Student: The target is large ribosomal subunit protein uL24 from Pseudomonadota.

Target sequence: MNKIRKGDKVFINSGKDKGKDGIVSSILANGKVLVEGINMVKKHVSPNPNLGIQGGIVSQERPLDISNVAIFNSKTNKADKVVFKTLKDGKKIRVFKSNDEAIDV

Starting minibinder sequence: DRKRFYSLVYFQAVRMSIILEELEEEDWEEEFKRESDYIERYARRHGFSEEEAKEFVRLVHKEAKILVREERAQ

Computed backbone of the complex, before any changes:
Amino acid sequence: MNKIRKGDKVFINSGKDKGKDGIVSSILANGKVLVEGINMVKKHVSPNPNLGIQGGIVSQERPLDISNVAIFNSKTNKADKVVFKTLKDGKKIRVFKSNDEAIDV
Amino acid sequence: DRKRFYSLVYFQAVRMSIILEELEEEDWEEEFKRESDYIERYARRHGFSEEEAKEFVRLVHKEAKILVREERAQ
């Protein structure tokens, strides 16, 4: 079961963006994540005459290791941990460890 | 218009190419499937029709592959 999912607000634990937060825009097959505005790199792109594109330098998020992020608890305004609880119907939900509130509301 | 359409295709293709660079080519098709809903909704939010959004997704995938392969050839 995945603790971090697309759409989660996460806190950055390490690296040049340590202390920032952002929304997860993608979870990759290799266990890395894209977080909006985090781990920005500049990529040189070639012209594409078929599409009328001149090329140049584009700034874009580069995936980071999921171990570098933590779920962000907006109520406590702090990084938190994910735990799973089983509902009466057998469905498992994610909750914040610090206050047992549901993450997926 | 078409100029704006293609500029947005290219922006998303760059994003997708960065994703593909992290993966082996055998994983690319599954990753395209995972990203297609996001890319289609991106096009719809930017004012393109359902048919235009489907074309948008196809072009993003095509251009992303080209971008990654050009990068690897250098």
């Amino acid at each position: 079961m995945n603790k971090i999912r697309k759409g989660d607000k996460v806190f950055i634990n390490s690296g040049k963006d340590k202390g920032k937060d952002g929304i997860v825009s993608s979870i990759l097959a290799n266990g890395k994540v894209l977080v909006e505005g985090i781990n920005m790199v500049k990529k040189h792109v070639s012209p594409n005459p078929n599409l009328g594109i001149q090329g140049g330098i584009v700034s874009q998020e580069r995936p980071l290791d999921i171990s570098n992020v933590a779920i962000f608890n907006s109520k406590t305004n702090k990084a938190d941990k994910v735990v799973f609880k089983t509902l009466k119907d057998g469905k498992k939900i994610r909750v914040f460890k610090s206050n047992d509130e549901a993450i997926d509301v | 218009d078409r100029k704006r359409f293609y500029s947005l295709v290219y922006f998303q293709a760059v994003r997708m190419s960065i994703i593909l660079e992290e993966l082996e080519e055998e994983d690319w098709e599954e990753e395209f499937k995972r990203e297609s809903d996001y890319i289609e909704r991106y096009a719809r939010r930017h004012g393109f029709s359902e048919e235009e959004a489907k074309e948008f997704v196809r072009l993003v995938h095509k251009e992303a592959k080209i971008l990654v392969r050009e990068e690897r050839a250098q």

Tutor: All the structures and effects we discuss are computed predictions, not measurements.

Student: What does E31Q, in the binder's second helix, do?

Tutor: Predicted affinity rises sharply. E31 only rests against target L28, whereas Q31 keeps that contact and hydrogen bonds to the backbone of target I27 and A29. An amide can donate hydrogen bonds, which a charged carboxylate cannot, and that probably suits this exposed backbone. Binder R34 also gains a bond to the L28 backbone, although binder E21 loses its salt bridge to target R62. E31Q enters the parent sequence.

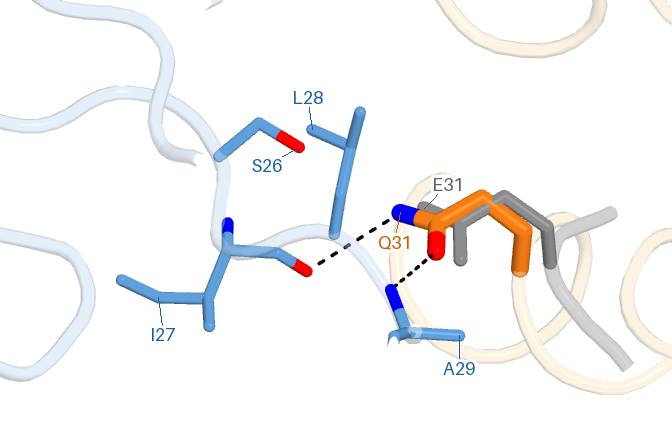
E31Q beside target I27, L28 and A29, with the old side chain gray, the new one orange and target residues blue. Here and below, any dashes link polar atoms that lie close in one sampled model; the text follows the consensus of the predictions, so the two can differ.

Student: And V14N, in the first helix?

Tutor: It is predicted to diminish binding. V14 sits against target V45 and V58, while N14 touches K43 and V45 and lets go of V58. The binder's R15 and E21 also lose their links to target S25 and K43. A polar amide seems a poor partner for two valines, so V14 stays.

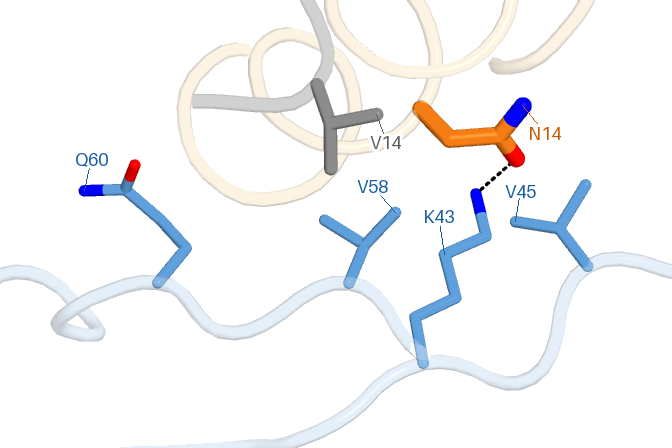
V14N near target K43, V45 and V58.

Student: What about R15Y next door?

Tutor: The calculation strongly disfavors it. R15 hydrogen bonds to target S25, whereas Y15 lies against V58 and Q60 instead. Binder I18 also loses contact with target R62, and binder E22 with L28. The rigid ring may fit less well here than a flexible, positively charged chain. R15 is kept.

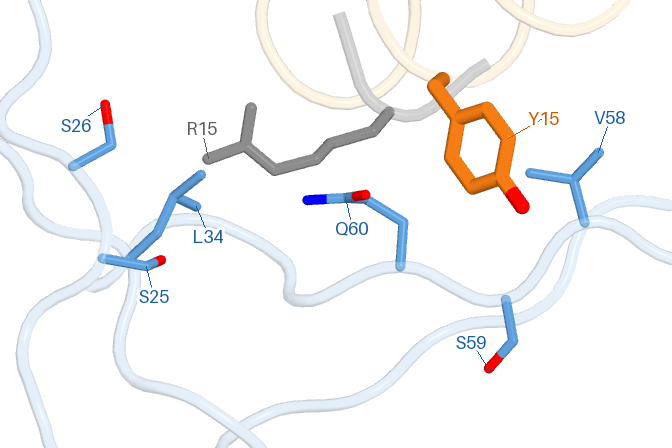
R15Y with target S25, V58 and Q60.

Student: How does Y10Q/R34M/E63M fare?

Tutor: It scores about level with the parent sequence. Q10 gives up tyrosine's contact with target V45 and its bond to the S46 backbone, but keeps I53 and bonds to the G55 backbone. In the third helix, M63 settles against target L51 and I53, where E63 is only loosely engaged. M34, however, loses arginine's bonds to the backbone of target I27 and L28. Gains and losses may cancel, and none of the mutations is kept.

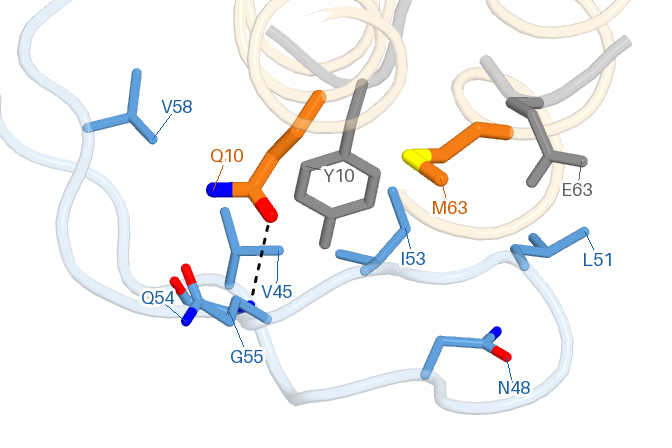
Y10Q and E63M near target V45, L51, I53 and G55.

Student: What happens with V14E?

Tutor: Predicted affinity falls. E14 forms a salt bridge with target K43 and still touches V45, but it loses V58, just as asparagine does. Both results suggest that nonpolar contact with V58 is worth more here than a polar group near the lysine. Valine remains.

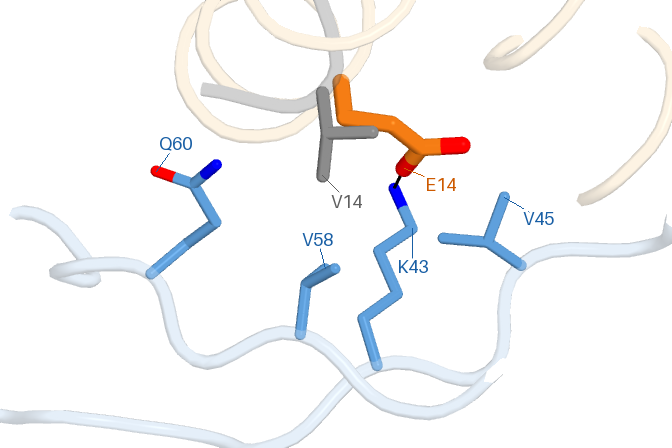
V14E among target K43, V45 and V58.

Student: And I19M/E40Y/E63M?

Tutor: The prediction hardly moves. In the first helix, M19 covers target L28 and L34 as isoleucine does. Position 40, in the second helix, has no lasting target contact with either residue. M63 reaches target L51 and I53, but binder Y6 loses L51 and binder V14 loses V45. The parent sequence is unchanged.

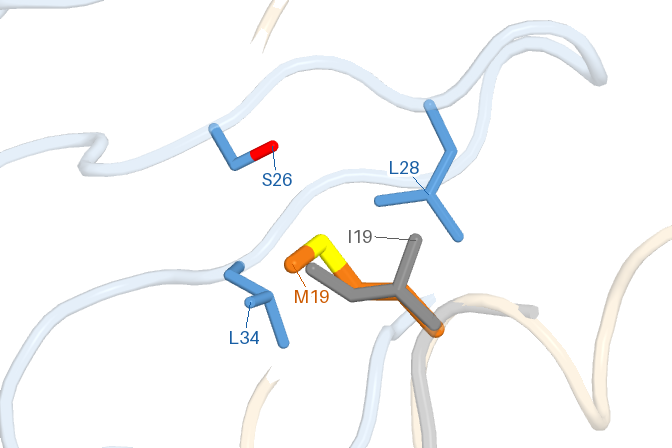
I19M beside target S26, L28 and L34.

Student: What does F11M/V14T/L23A do?

Tutor: It is predicted to destabilize the complex severely. In the parent sequence, F11 lies against target V58 and Q60, V14 against V45 and V58, and the loop residue L23 against N30. The variant cannot be placed reliably, so its contacts are unknown. Losing nonpolar surface at three sites is a plausible cause, but no single mutation can be blamed. All are dropped.

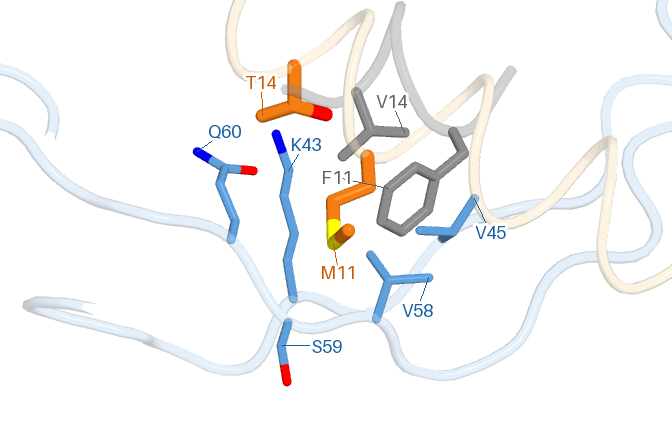
V14T and F11M near target V45, V58 and Q60.

Student: How about E63M alone?

Tutor: Predicted affinity is essentially unchanged. E63 grazes target N48 and L51, and M63 merely grazes L51. The closer packing seen in the combinations does not appear here, and the mutation is not adopted.

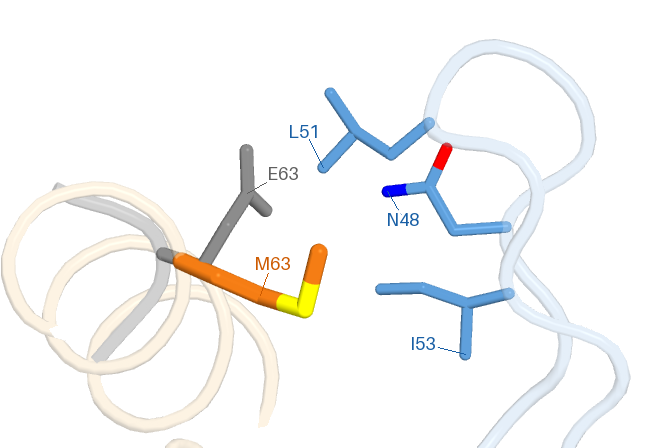
E63M near target N48, L51 and I53.

Student: What comes of R15K/Q31M/E71K?

Tutor: It scores about the same as the parent sequence, although the binder shifts position. K15 trades target S25 for contact with V58 and hydrogen bonds to Q60 and the S59 backbone. M31 loses glutamine's backbone bonds, and K71, in the third helix, loses glutamate's salt bridge to target K43. Meanwhile, binder K3, S7 and F11 gain contacts with target G52, Q54 and V45, respectively. These may compensate, so the trial does not show that each mutation is harmless. None is carried forward.

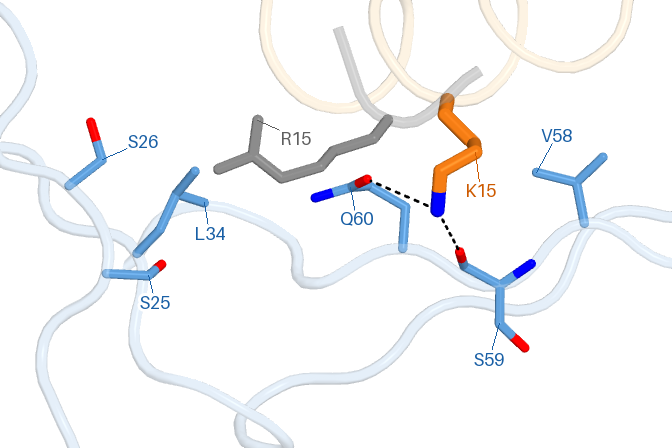
R15K with target S25, V58, S59 and Q60.

Student: And D27Q, in the second helix?

Tutor: The calculation is indifferent to it. Both side chains touch target A29, suggesting that this contact does not depend on the charge. D27 stays.

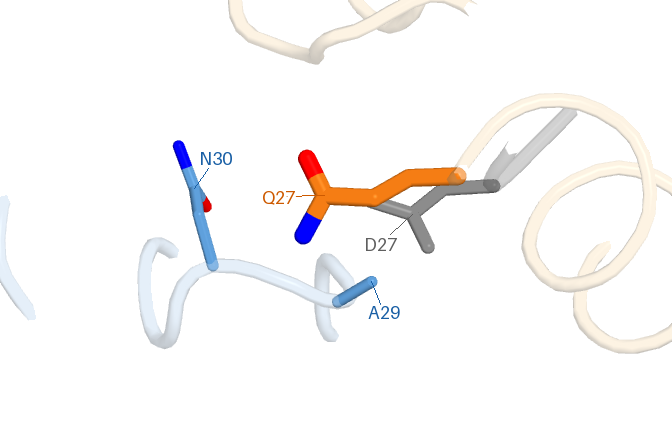
D27Q beside target A29 and N30.

Student: How does Y10Q/E63M/A64G compare?

Tutor: It is predicted to boost binding. Q10 keeps target I53 and exchanges tyrosine's V45 contact and S46 bond for hydrogen bonds to the backbone of Q54 and G55. M63 again nestles against target L51 and I53, while neither alanine nor glycine at 64 has a lasting target contact. Unlike the earlier Y10Q combination, this one retains R34, which might explain the difference, but G64 is also new. The credit belongs to the set, and all three join the parent sequence.

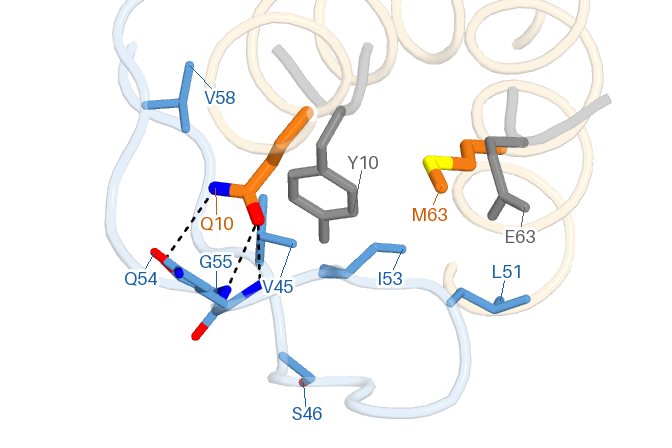
Y10Q and E63M with target L51, I53, Q54 and G55.

Student: What about I19Y/E22V/L23F?

Tutor: It scores far below the parent sequence, and no trustworthy binding arrangement emerges. In the parent sequence, I19 covers target L28 and L34, and L23 touches A29 and N30. E22, in the first helix, forms salt bridges with target K32 and R62 and lies against L28 and P63. Valine cannot make those salt bridges, and two new rings may crowd the site, but their effects cannot be separated. The set is discarded.

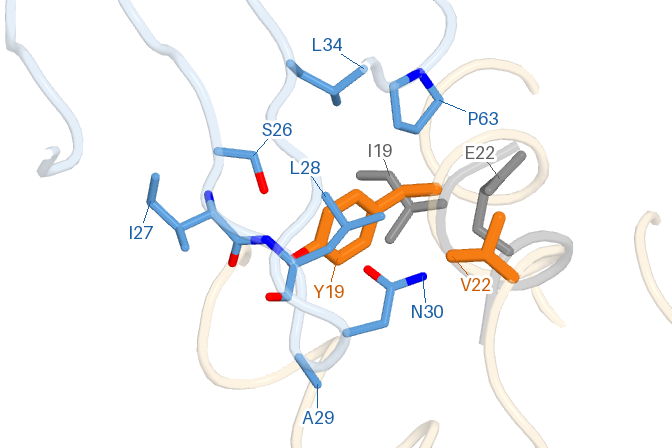
E22V and I19Y, with the variant laid onto the earlier design's pose, near target L28, N30, L34 and P63.

Student: And L23M by itself?

Tutor: Predicted affinity falls steeply. L23 touches target A29 and N30, whereas M23 holds no lasting contact. The binder also loses the E22 salt bridge to target R62, the D27 contact with A29 and the R34 bond to the L28 backbone. Leucine's branched shape may seat the binder's loop and thereby position its neighbors. It stays.

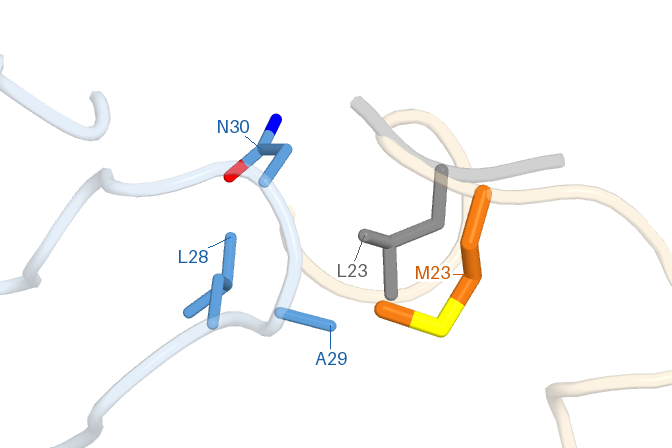
L23M near target L28, A29 and N30.

Student: What does Q10I/I18T/E22R give?

Tutor: This set is heavily disfavored by the calculation, and the binder's placement is too uncertain to read new contacts. Isoleucine cannot reproduce Q10's side-chain hydrogen bonding to the target backbone. Threonine offers less nonpolar surface than I18, which lies in the first helix against target K43, Q60 and R62. Arginine at 22 would bring positive charge toward target K32 and R62. Any of these could contribute, and none is kept.

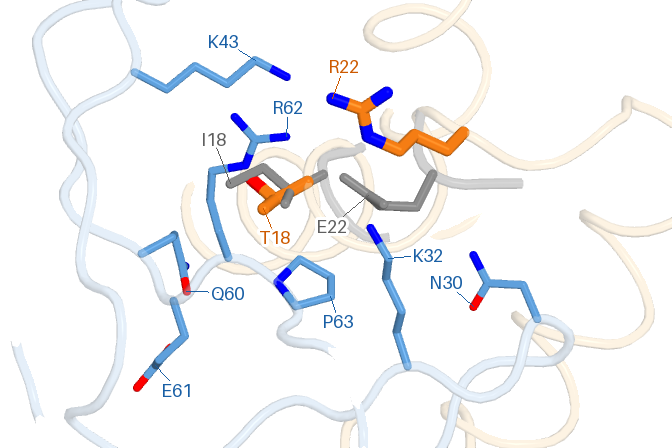
E22R and I18T, with the variant laid onto the earlier design's pose, near target K32, K43, Q60 and R62.

Student: How does I19M do alone?

Tutor: There is no appreciable change in predicted binding. Methionine covers target L28 and L34 as isoleucine does, though binder Q31 loses its bond to I27 and binder Y38 its contact with S25. The patch appears to accept either nonpolar chain, and I19 remains.

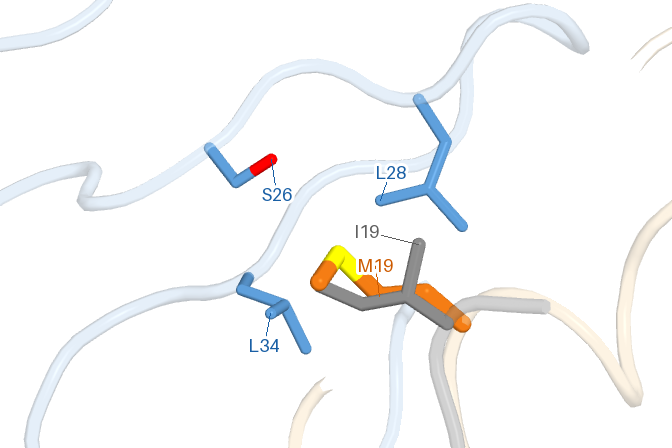
I19M next to target L28 and L34.

Student: And I39Y, in the second helix?

Tutor: It is predicted to stabilize the complex. Neither residue makes lasting contact with the target, and the only contact change is that binder I18 loses target Q60, so the contacts do not explain the gain. An effect on the binder's own fold is possible but unproven. I39Y joins the parent sequence.

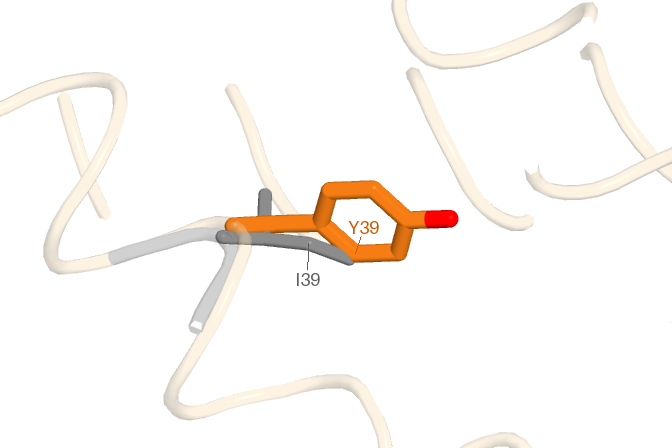
I39Y, with no target residue close enough to be drawn.

Student: What about Q10H?

Tutor: It scores below the parent sequence. H10 keeps target V45 and I53, but loses glutamine's contact with G55 and the hydrogen bond to its backbone. The ring may be less able to reach that backbone than the flexible amide. Q10 stays.

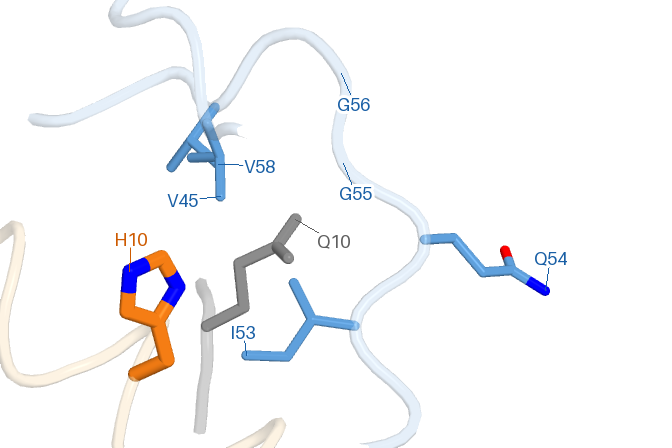
Q10H with target V45, I53 and G55.

Student: Which design is best overall, then?

Tutor: The one carrying Y10Q/E31Q/I39Y/E63M/A64G. It scores far above the starting design, and its interface is predicted with confidence.

Final sequence: DRKRFYSLVQFQAVRMSIILEELEEEDWEEQFKRESDYYERYARRHGFSEEEAKEFVRLVHKMGKILVREERAQ

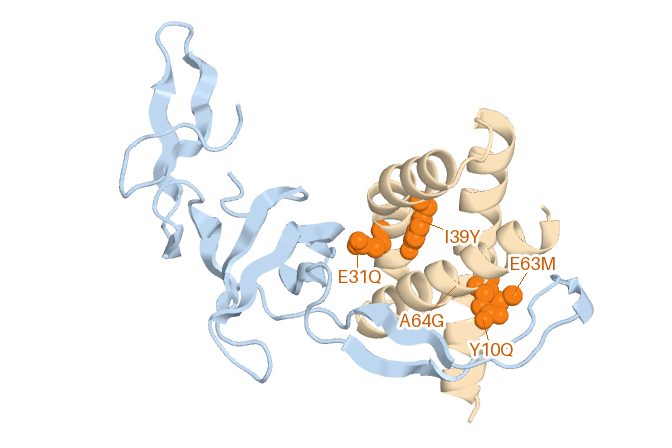
The whole final complex, with the target pale blue, the binder pale orange and the side chains that differ from the start as orange spheres.

Student: What does this target want from a binder?

Tutor: The predictions favor hydrogen-bond donors facing exposed target backbone: binder Q31 and R34 along target I27 to A29, and Q10 at G55. Of these, Q31 has the clearest support from a single mutation. They also favor nonpolar contact, with binder V14 and F11 at target V58, isoleucine or methionine at 19 over L28 and L34, and leucine specifically at 23 beside A29 and N30.

At binder position 15, they favor arginine reaching target S25, with lysine tolerated in one shifted combination. Binder E21, E22 and E71 complement the target's positive K32, K43 and R62, with I18 alongside, though none of these is tested alone. M63, against target L51 and I53, and G64 are favored only in combination with Q10, while Y39 helps without touching the target.

The calculations argue against asparagine or glutamate at binder position 14, tyrosine at 15, methionine at 23 and histidine at 10. They also warn against changing several of the nonpolar and acidic contacts along the first helix and its loop at once. A new salt bridge, as E14 shows, need not repay the packing it displaces.